The target was Antitoxin.

Target sequence: MAIVVNDKIMHGEPIIKGTRVPVKIVLGSLAGGMTYDEVIEEYEVTFQDILACLEFAAKQIAEEEIHILSE

Starting binder sequence: MKELLKELEEIFKGSKFEAEVEEFSNSLMNALEAKPRKAEEAETVVKVLIQGGKALVGNDEEVKQVLKEANAFVEAIKQ

Predicted complex (target, then binder):
């Protein structure tokens, strides 16, 4: 889908597919006061990418122990 | 967290989403009573919703999509 995890990229941080933009950066920027339009322009992502970041956060909570912490 | 949820509810006050936001707020508080360790992640989601209420006014479909994801997050905490 739109979010990928690769242990060799960004220390396994979830990123938006086709970019090097971490989920944490997108959500943190919005929480810090950037608007949706500003995030879209700043990181060259789409509104659907922002929704994907939120969806991923929910998936991480639901799994309690995500596969990237399986070590 | 109460203060953030008050801000969120105030932003949507009088809108077609007022009831949905109030329900989200109550559900999140209930979920965090059971799993207080998730409060940090929940604060981030609430702040993202606050930005949505401020920036997406007049874009009902986008607000609805963000609320949908926020509610899914609350359901995930309850599990």
């Amino acid at each position: 889908m739109a979010i990928v995890v690769n242990d060799k990229i960004m220390h396994g941080e979830p990123i938006i597919k086709g970019t090097r933009v971490p989920v944490k950066i997108v959500l943190g920027s919005l929480a810090g006061g950037m608007t949706y339009d500003e995030v879209i322009e700043e990181y060259e992502v789409t509104f659907q990418d922002i929704l994907a970041c939120l969806e991923f956060a929910a998936k991480q909570i639901a799994e309690e122990e995500i596969h990237i912490l399986s070590e | 967290m109460k203060e953030l949820l008050k801000e969120l509810e105030e932003i949507f006050k009088g809108s077609k989403f007022e009831a949905e936001v109030e329900e989200f707020s109550n559900s999140l508080m209930n979920a965090l009573e059971a799993k207080p360790r998730k409060a940090e992640e929940a604060e981030t989601v609430v702040k993202v919703l606050i930005q949505g209420g401020k920036a997406l006014v007049g874009n009902d479909e986008e607000v609805k999509q963000v609320l949908k994801e926020a509610n899914a997050f609350v359901e995930a905490i309850k599990q």

All structures and binding outcomes described here were computed, not measured.

## Variant 1: V48A

V48A, in helix 3 of the binder, was predicted to weaken binding relative to the starting design. Valine had touched target L30 and L54. Alanine kept L30 and a backbone hydrogen bond to target Y36 but no longer reached L54, probably leaving this hydrophobic patch underfilled.

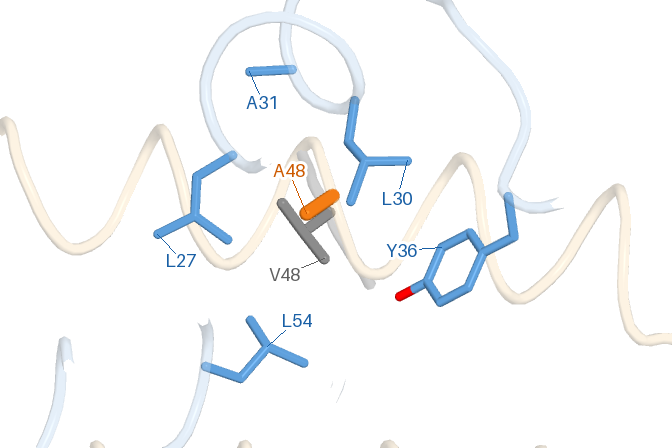
V48A near target L27, L30, Y36 and L54, with the old side chain gray, the new one orange and target residues blue. Only one of the repeated predictions is pictured each time, with dashes for its possible hydrogen bonds; the text goes by what most predictions agree on, which may be fewer bonds.

## Variant 2: A76I

A76I, in helix 4, was expected to reduce affinity. Alanine had rested against target A58 and I61, whereas isoleucine met A58 and A62, and binder F73 lost target A57. The branched side chain may have disturbed a close fit between the helices.

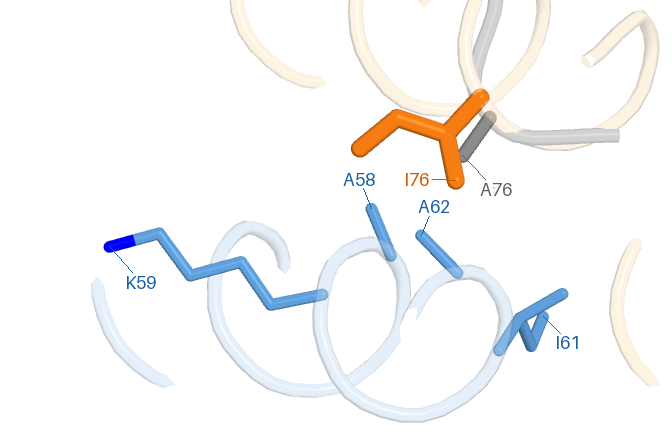
A76I beside target A58, I61 and A62.

## Variant 3: Q51W

Q51W, in helix 3, brought a large predicted loss. Glutamine had hydrogen-bonded to the backbone of target loop residues G33 and M34 and lain against target Y36. The variant could not be placed reliably, but a bulky indole would probably struggle to reproduce the amide's bonds.

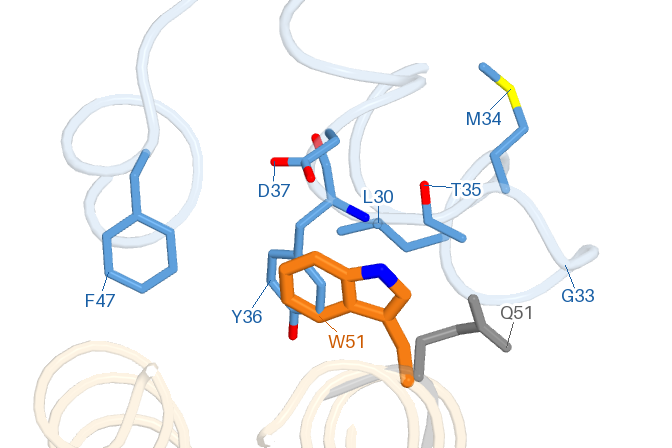
Q51W laid onto the earlier design's pose, near target G33, M34 and Y36.

## Variant 4: E69D

Predicted binding was weaker with E69D in helix 4. Glutamate had touched target L54 and the similarly charged E55. The shorter aspartate retained only L54, and binder Q65 lost target F47. The lost packing may have outweighed any relief from repulsion.

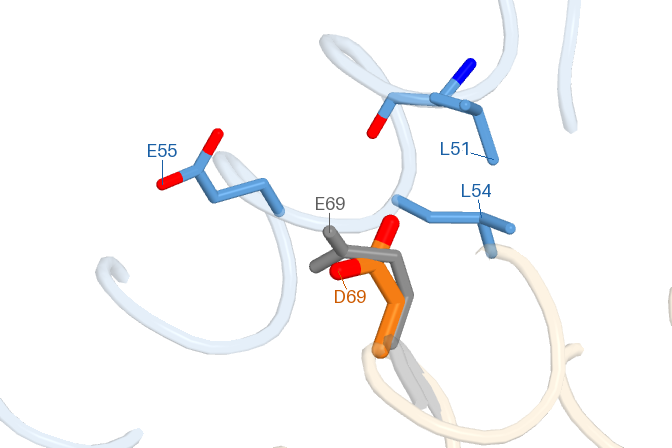
E69D with target L51, L54 and E55.

## Variant 5: K47H, A55Y, E69R, F73Y

K47H and A55Y in helix 3, with E69R and F73Y in helix 4, were predicted to be strongly deleterious. Previously, binder K47 had met target A31, A55 had grazed target T35 and Y36, E69 had touched target L54 and E55, and F73 had covered target A57, A58 and I61. No dependable complex emerged, and no single substitution could be blamed.

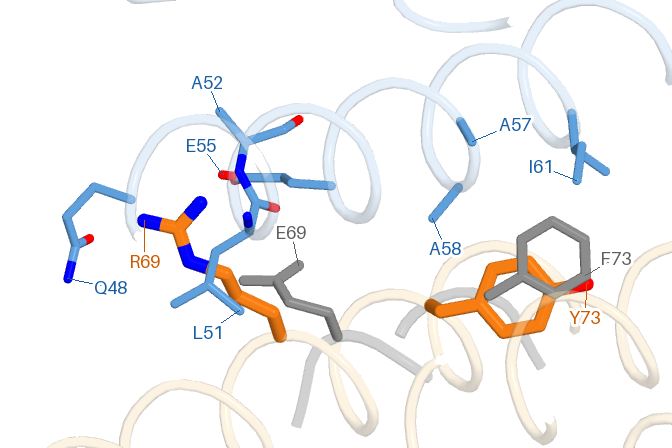
E69R and F73Y near target L51, E55, A58 and I61.

## Variant 6: E69K

E69K was predicted to be neutral, and the starting design was retained. Lysine lay along target L51 and L54 and replaced the like-charge pairing with a salt bridge to target E55. Together with E69D, this suggested that side-chain reach mattered more here than charge.

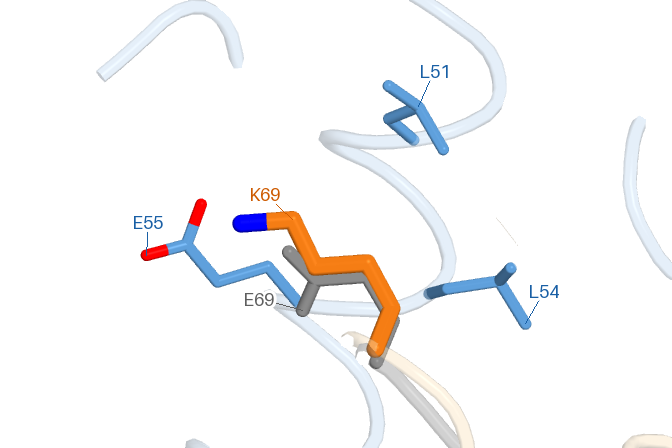
E69K beside target L51, L54 and E55.

## Variant 7: K38Y

K38Y, in the loop before helix 3, was expected to enhance affinity and gave the best design so far. Lysine had touched only target I61. Tyrosine kept that contact while packing against and hydrogen-bonding to target E65, its ring and hydroxyl plausibly suiting a partly nonpolar, partly acidic surface. Binder K35 also gained a salt bridge to target E65, and binder Q51 shifted its packing from target G33 to M34.

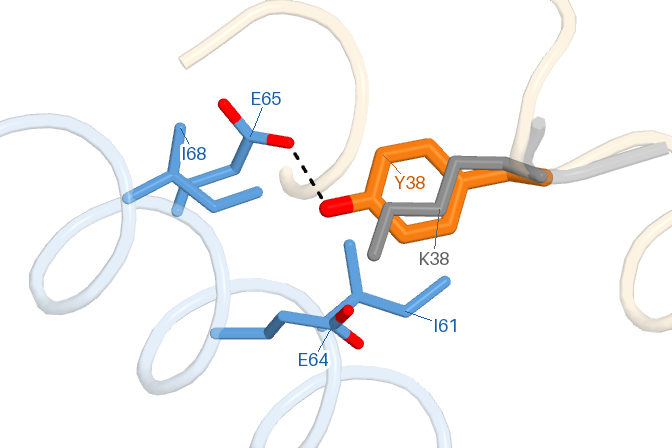
K38Y with target I61, E64, E65 and I68.

## Variant 8: V48A

On the K38Y background, V48A produced a predicted loss. Valine had reached target L27, L30 and L54, of which alanine kept only L30, again suggesting underfilling. Binder Q51 also lost its hydrogen bond to target G33, and new packing between binder L56 and target F47 apparently did not compensate.

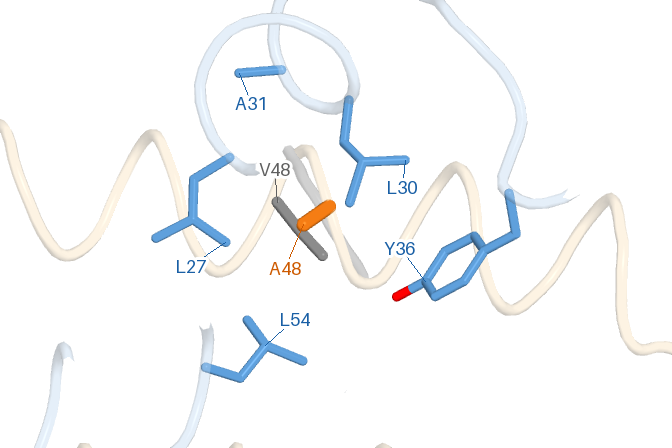
V48A among target L27, L30, Y36 and L54.

## Variant 9: K47R, E62D, E69N, A76R

Combining K47R in helix 3 with E62D, E69N and A76R in helix 4 made predicted binding much weaker. The original residues had contacted target A31, F47, L54, E55, A58 and I61, but the variant's placement was too uncertain to assign new contacts. Arginine may have crowded the snug site at binder position 76, although its effect was not isolated.

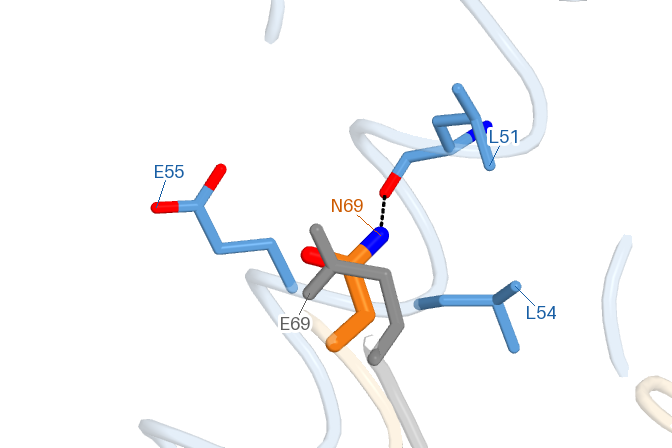
E69N near target L51, L54 and E55.

## Variant 10: A34E, T44I, V48I, Q65K

A34E, T44I, V48I and Q65K were together expected to reduce affinity. Binder position 34, in helix 2, made no stable target contact before or after. In helix 3, position 44 switched from target L27 to A31, while I48 preserved valine's contacts. In helix 4, position 65 kept target L51 but lost F47. Packing against target loop residues M34 and T35 also diminished, leaving several possible causes.

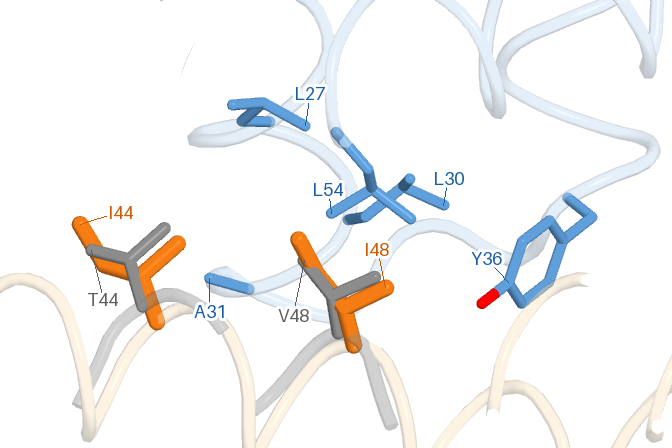
V48I and T44I with target L27, L30, A31 and L54.

## Variant 11: V48L

V48L was predicted to be highly deleterious. Valine had fitted against target L27, L30 and L54, whereas the leucine variant had no credible bound arrangement. Hydrophobicity alone thus seemed insufficient: leucine is larger and branches farther from the backbone, and may have fitted poorly.

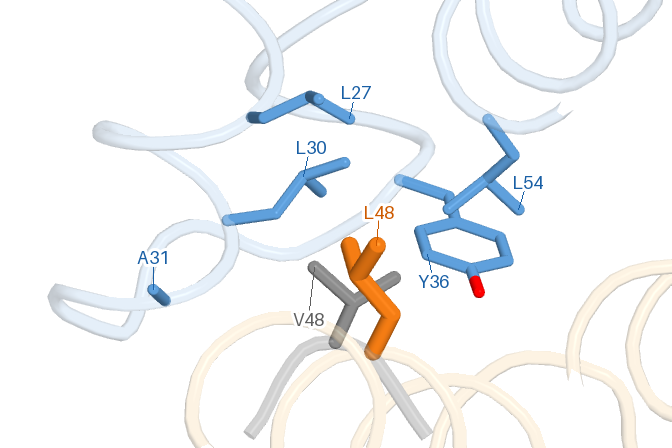
V48L near target L27, L30, Y36 and L54.

## Variant 12: K47W

A predicted loss followed K47W in helix 3. Like lysine, tryptophan touched only target A31, so its large ring found no additional partner. Binder Q51 meanwhile lost its hydrogen bond to target G33 and its packing against M34 and T35, suggesting that the bulk disturbed contacts one helical turn away.

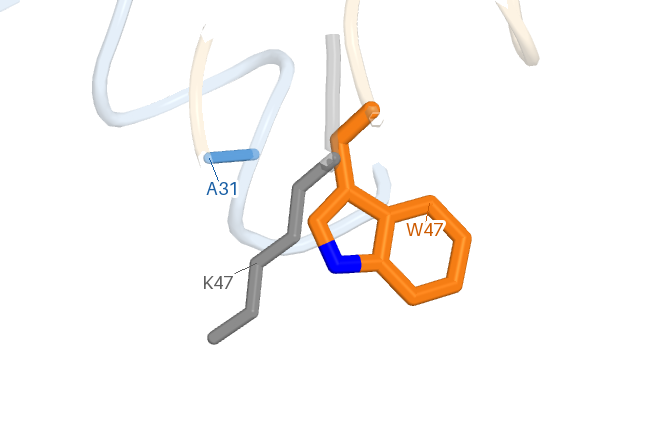
K47W beside target A31.

## Variant 13: V66T, F73Y, A76E, I77M

V66T, F73Y, A76E and I77M, all in helix 4, were expected to reduce affinity sharply. Binder V66 had contacted target Y36 and F47, and the other three had shared the nonpolar patch of target A57, A58 and I61. Added polarity may have suited these surfaces poorly, but the complex could not be modelled reliably and individual effects remained unresolved.

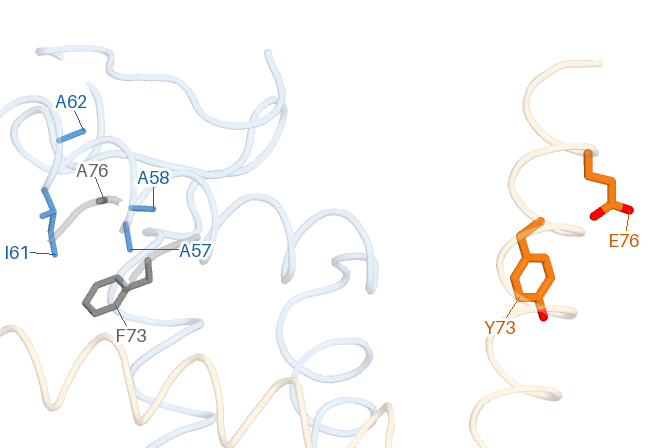
F73Y and A76E laid onto the earlier design's pose, with target A57, A58, I61 and A62.

## Variant 14: R37K, V48T, A55P, L56I

With R37K in the loop and V48T, A55P and L56I in helix 3, predicted binding was weaker. The salt bridge from binder position 37 moved from target E64 to E65. The more polar T48 touched target Y36 and L54 but lost L27 and L30, while binder positions 55 and 56 lost target T35 and Y36, respectively. Proline may also have distorted the helix, though these contributions could not be separated.

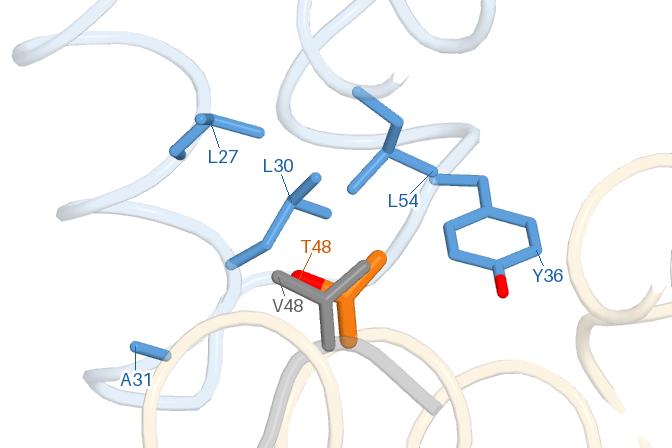
V48T with target L27, L30, Y36 and L54.

## Variant 15: Q51L

Q51L caused a large predicted loss. Glutamine had hydrogen-bonded to the backbone of target G33 and M34, which a leucine side chain cannot do, and no trustworthy placement was found for the variant. Alongside Q51W, this suggested that the target loop favored a slender, polar partner.

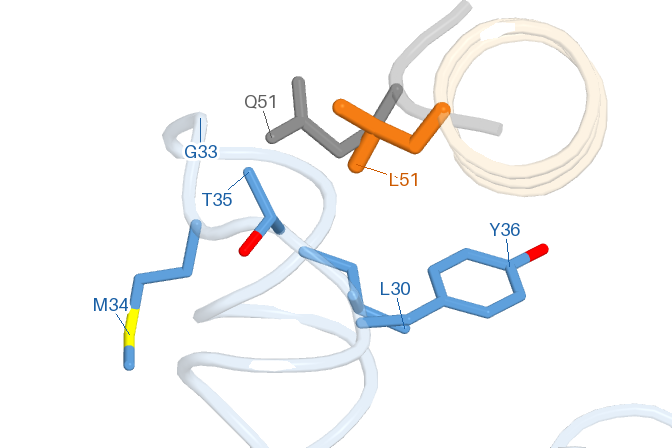
Q51L near target G33, M34, T35 and Y36.

## Variant 16: V66M

V66M, in helix 4, was predicted to be beneficial and joined K38Y in the best design so far. Valine had packed against target Y36 and F47, yet methionine only grazed target Y36, L51 and L54, so its own contacts did not explain the result. Binder V45 gained target L54, and binder V48 and A55 gained packing against target Y36, while some contacts with target G33 and T35 disappeared. The flexible methionine may have let helix 3 settle differently.

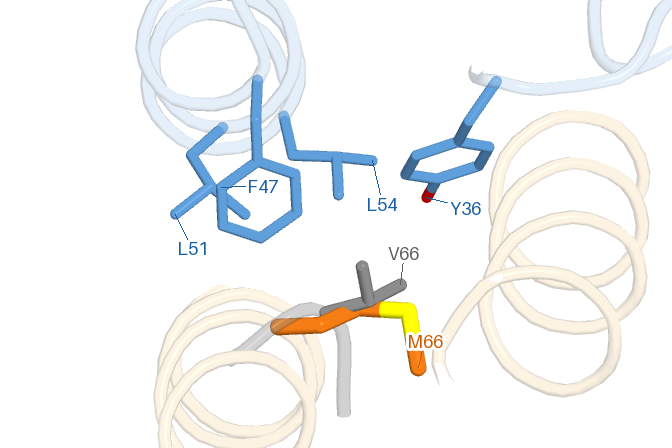
V66M among target Y36, F47, L51 and L54.

## Variant 17: S27K, V45T, V48A, G52L

S27K in helix 2, with V45T, V48A and G52L in helix 3, yielded a predicted gain, and all four were retained. Binder position 27 remained without stable target contacts, T45 only brushed target L54 where valine had packed, and A48 kept just target L30. However, where glycine had scarcely reached target Y36, L52 packed against both Y36 and I50. Because V48A alone had twice been predicted to be deleterious, the leucine one turn away may have compensated for the smaller residue, although no variant isolated it.

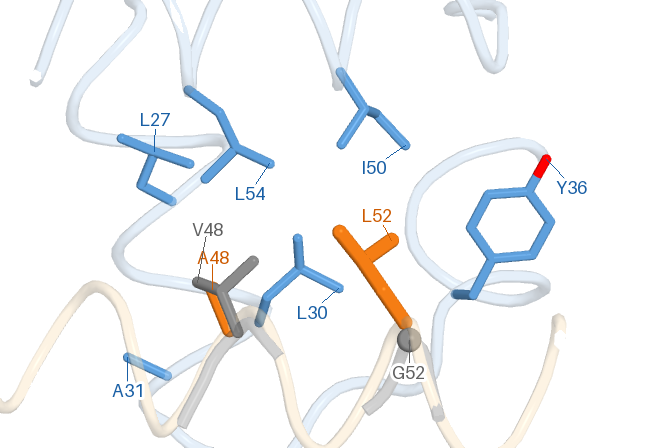
V48A and G52L with target L30, Y36, I50 and L54.

## Overall best design

The best design carried S27K, K38Y, V45T, V48A, G52L and V66M. Its predicted binding was much stronger than that of the starting design, and its interface was modelled with confidence.

Final binder sequence: MKELLKELEEIFKGSKFEAEVEEFSNKLMNALEAKPRYAEEAETTVKALIQLGKALVGNDEEVKQMLKEANAFVEAIKQ

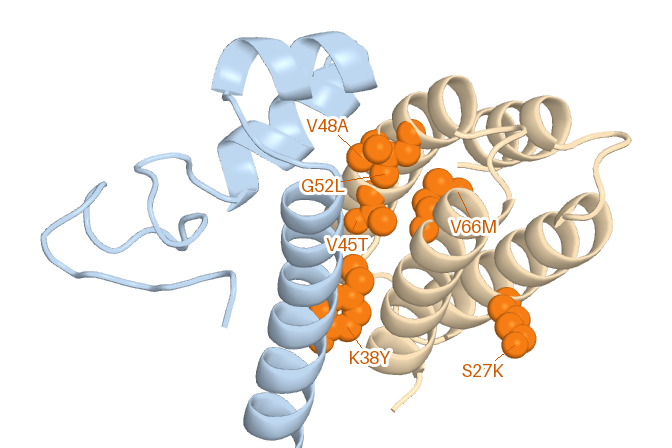
The whole final complex, with the target pale blue, the binder pale orange and side chains that differ from the start as orange spheres.

## What the predictions favored

The predictions favored closely fitted nonpolar packing from binder helix 3 against target L30, Y36 and their neighbors. With glycine at binder position 52, valine was preferred to alanine or leucine at 48; alanine was accommodated only in a combination that included leucine at 52. Glutamine was strongly preferred to leucine or tryptophan at binder position 51, although its hydrogen bonds to the target loop were absent from the final model.

In binder helix 4, aromatic F73, small A76 and aliphatic I77 covered the patch around target A58 and I61, and methionine was favored over valine at 66. Binder position 69 accepted glutamate or lysine better than the shorter aspartate. In the binder loop, tyrosine at 38 and the basic K35 and R37 complemented target I61, E64 and E65.

The predictions argued against tryptophan at binder position 47, added bulk at 76 and hydrophobic replacement of Q51. Extra polarity on the nonpolar face of helix 4 and proline in helix 3 also appeared unfavorable, though only combined substitutions tested them.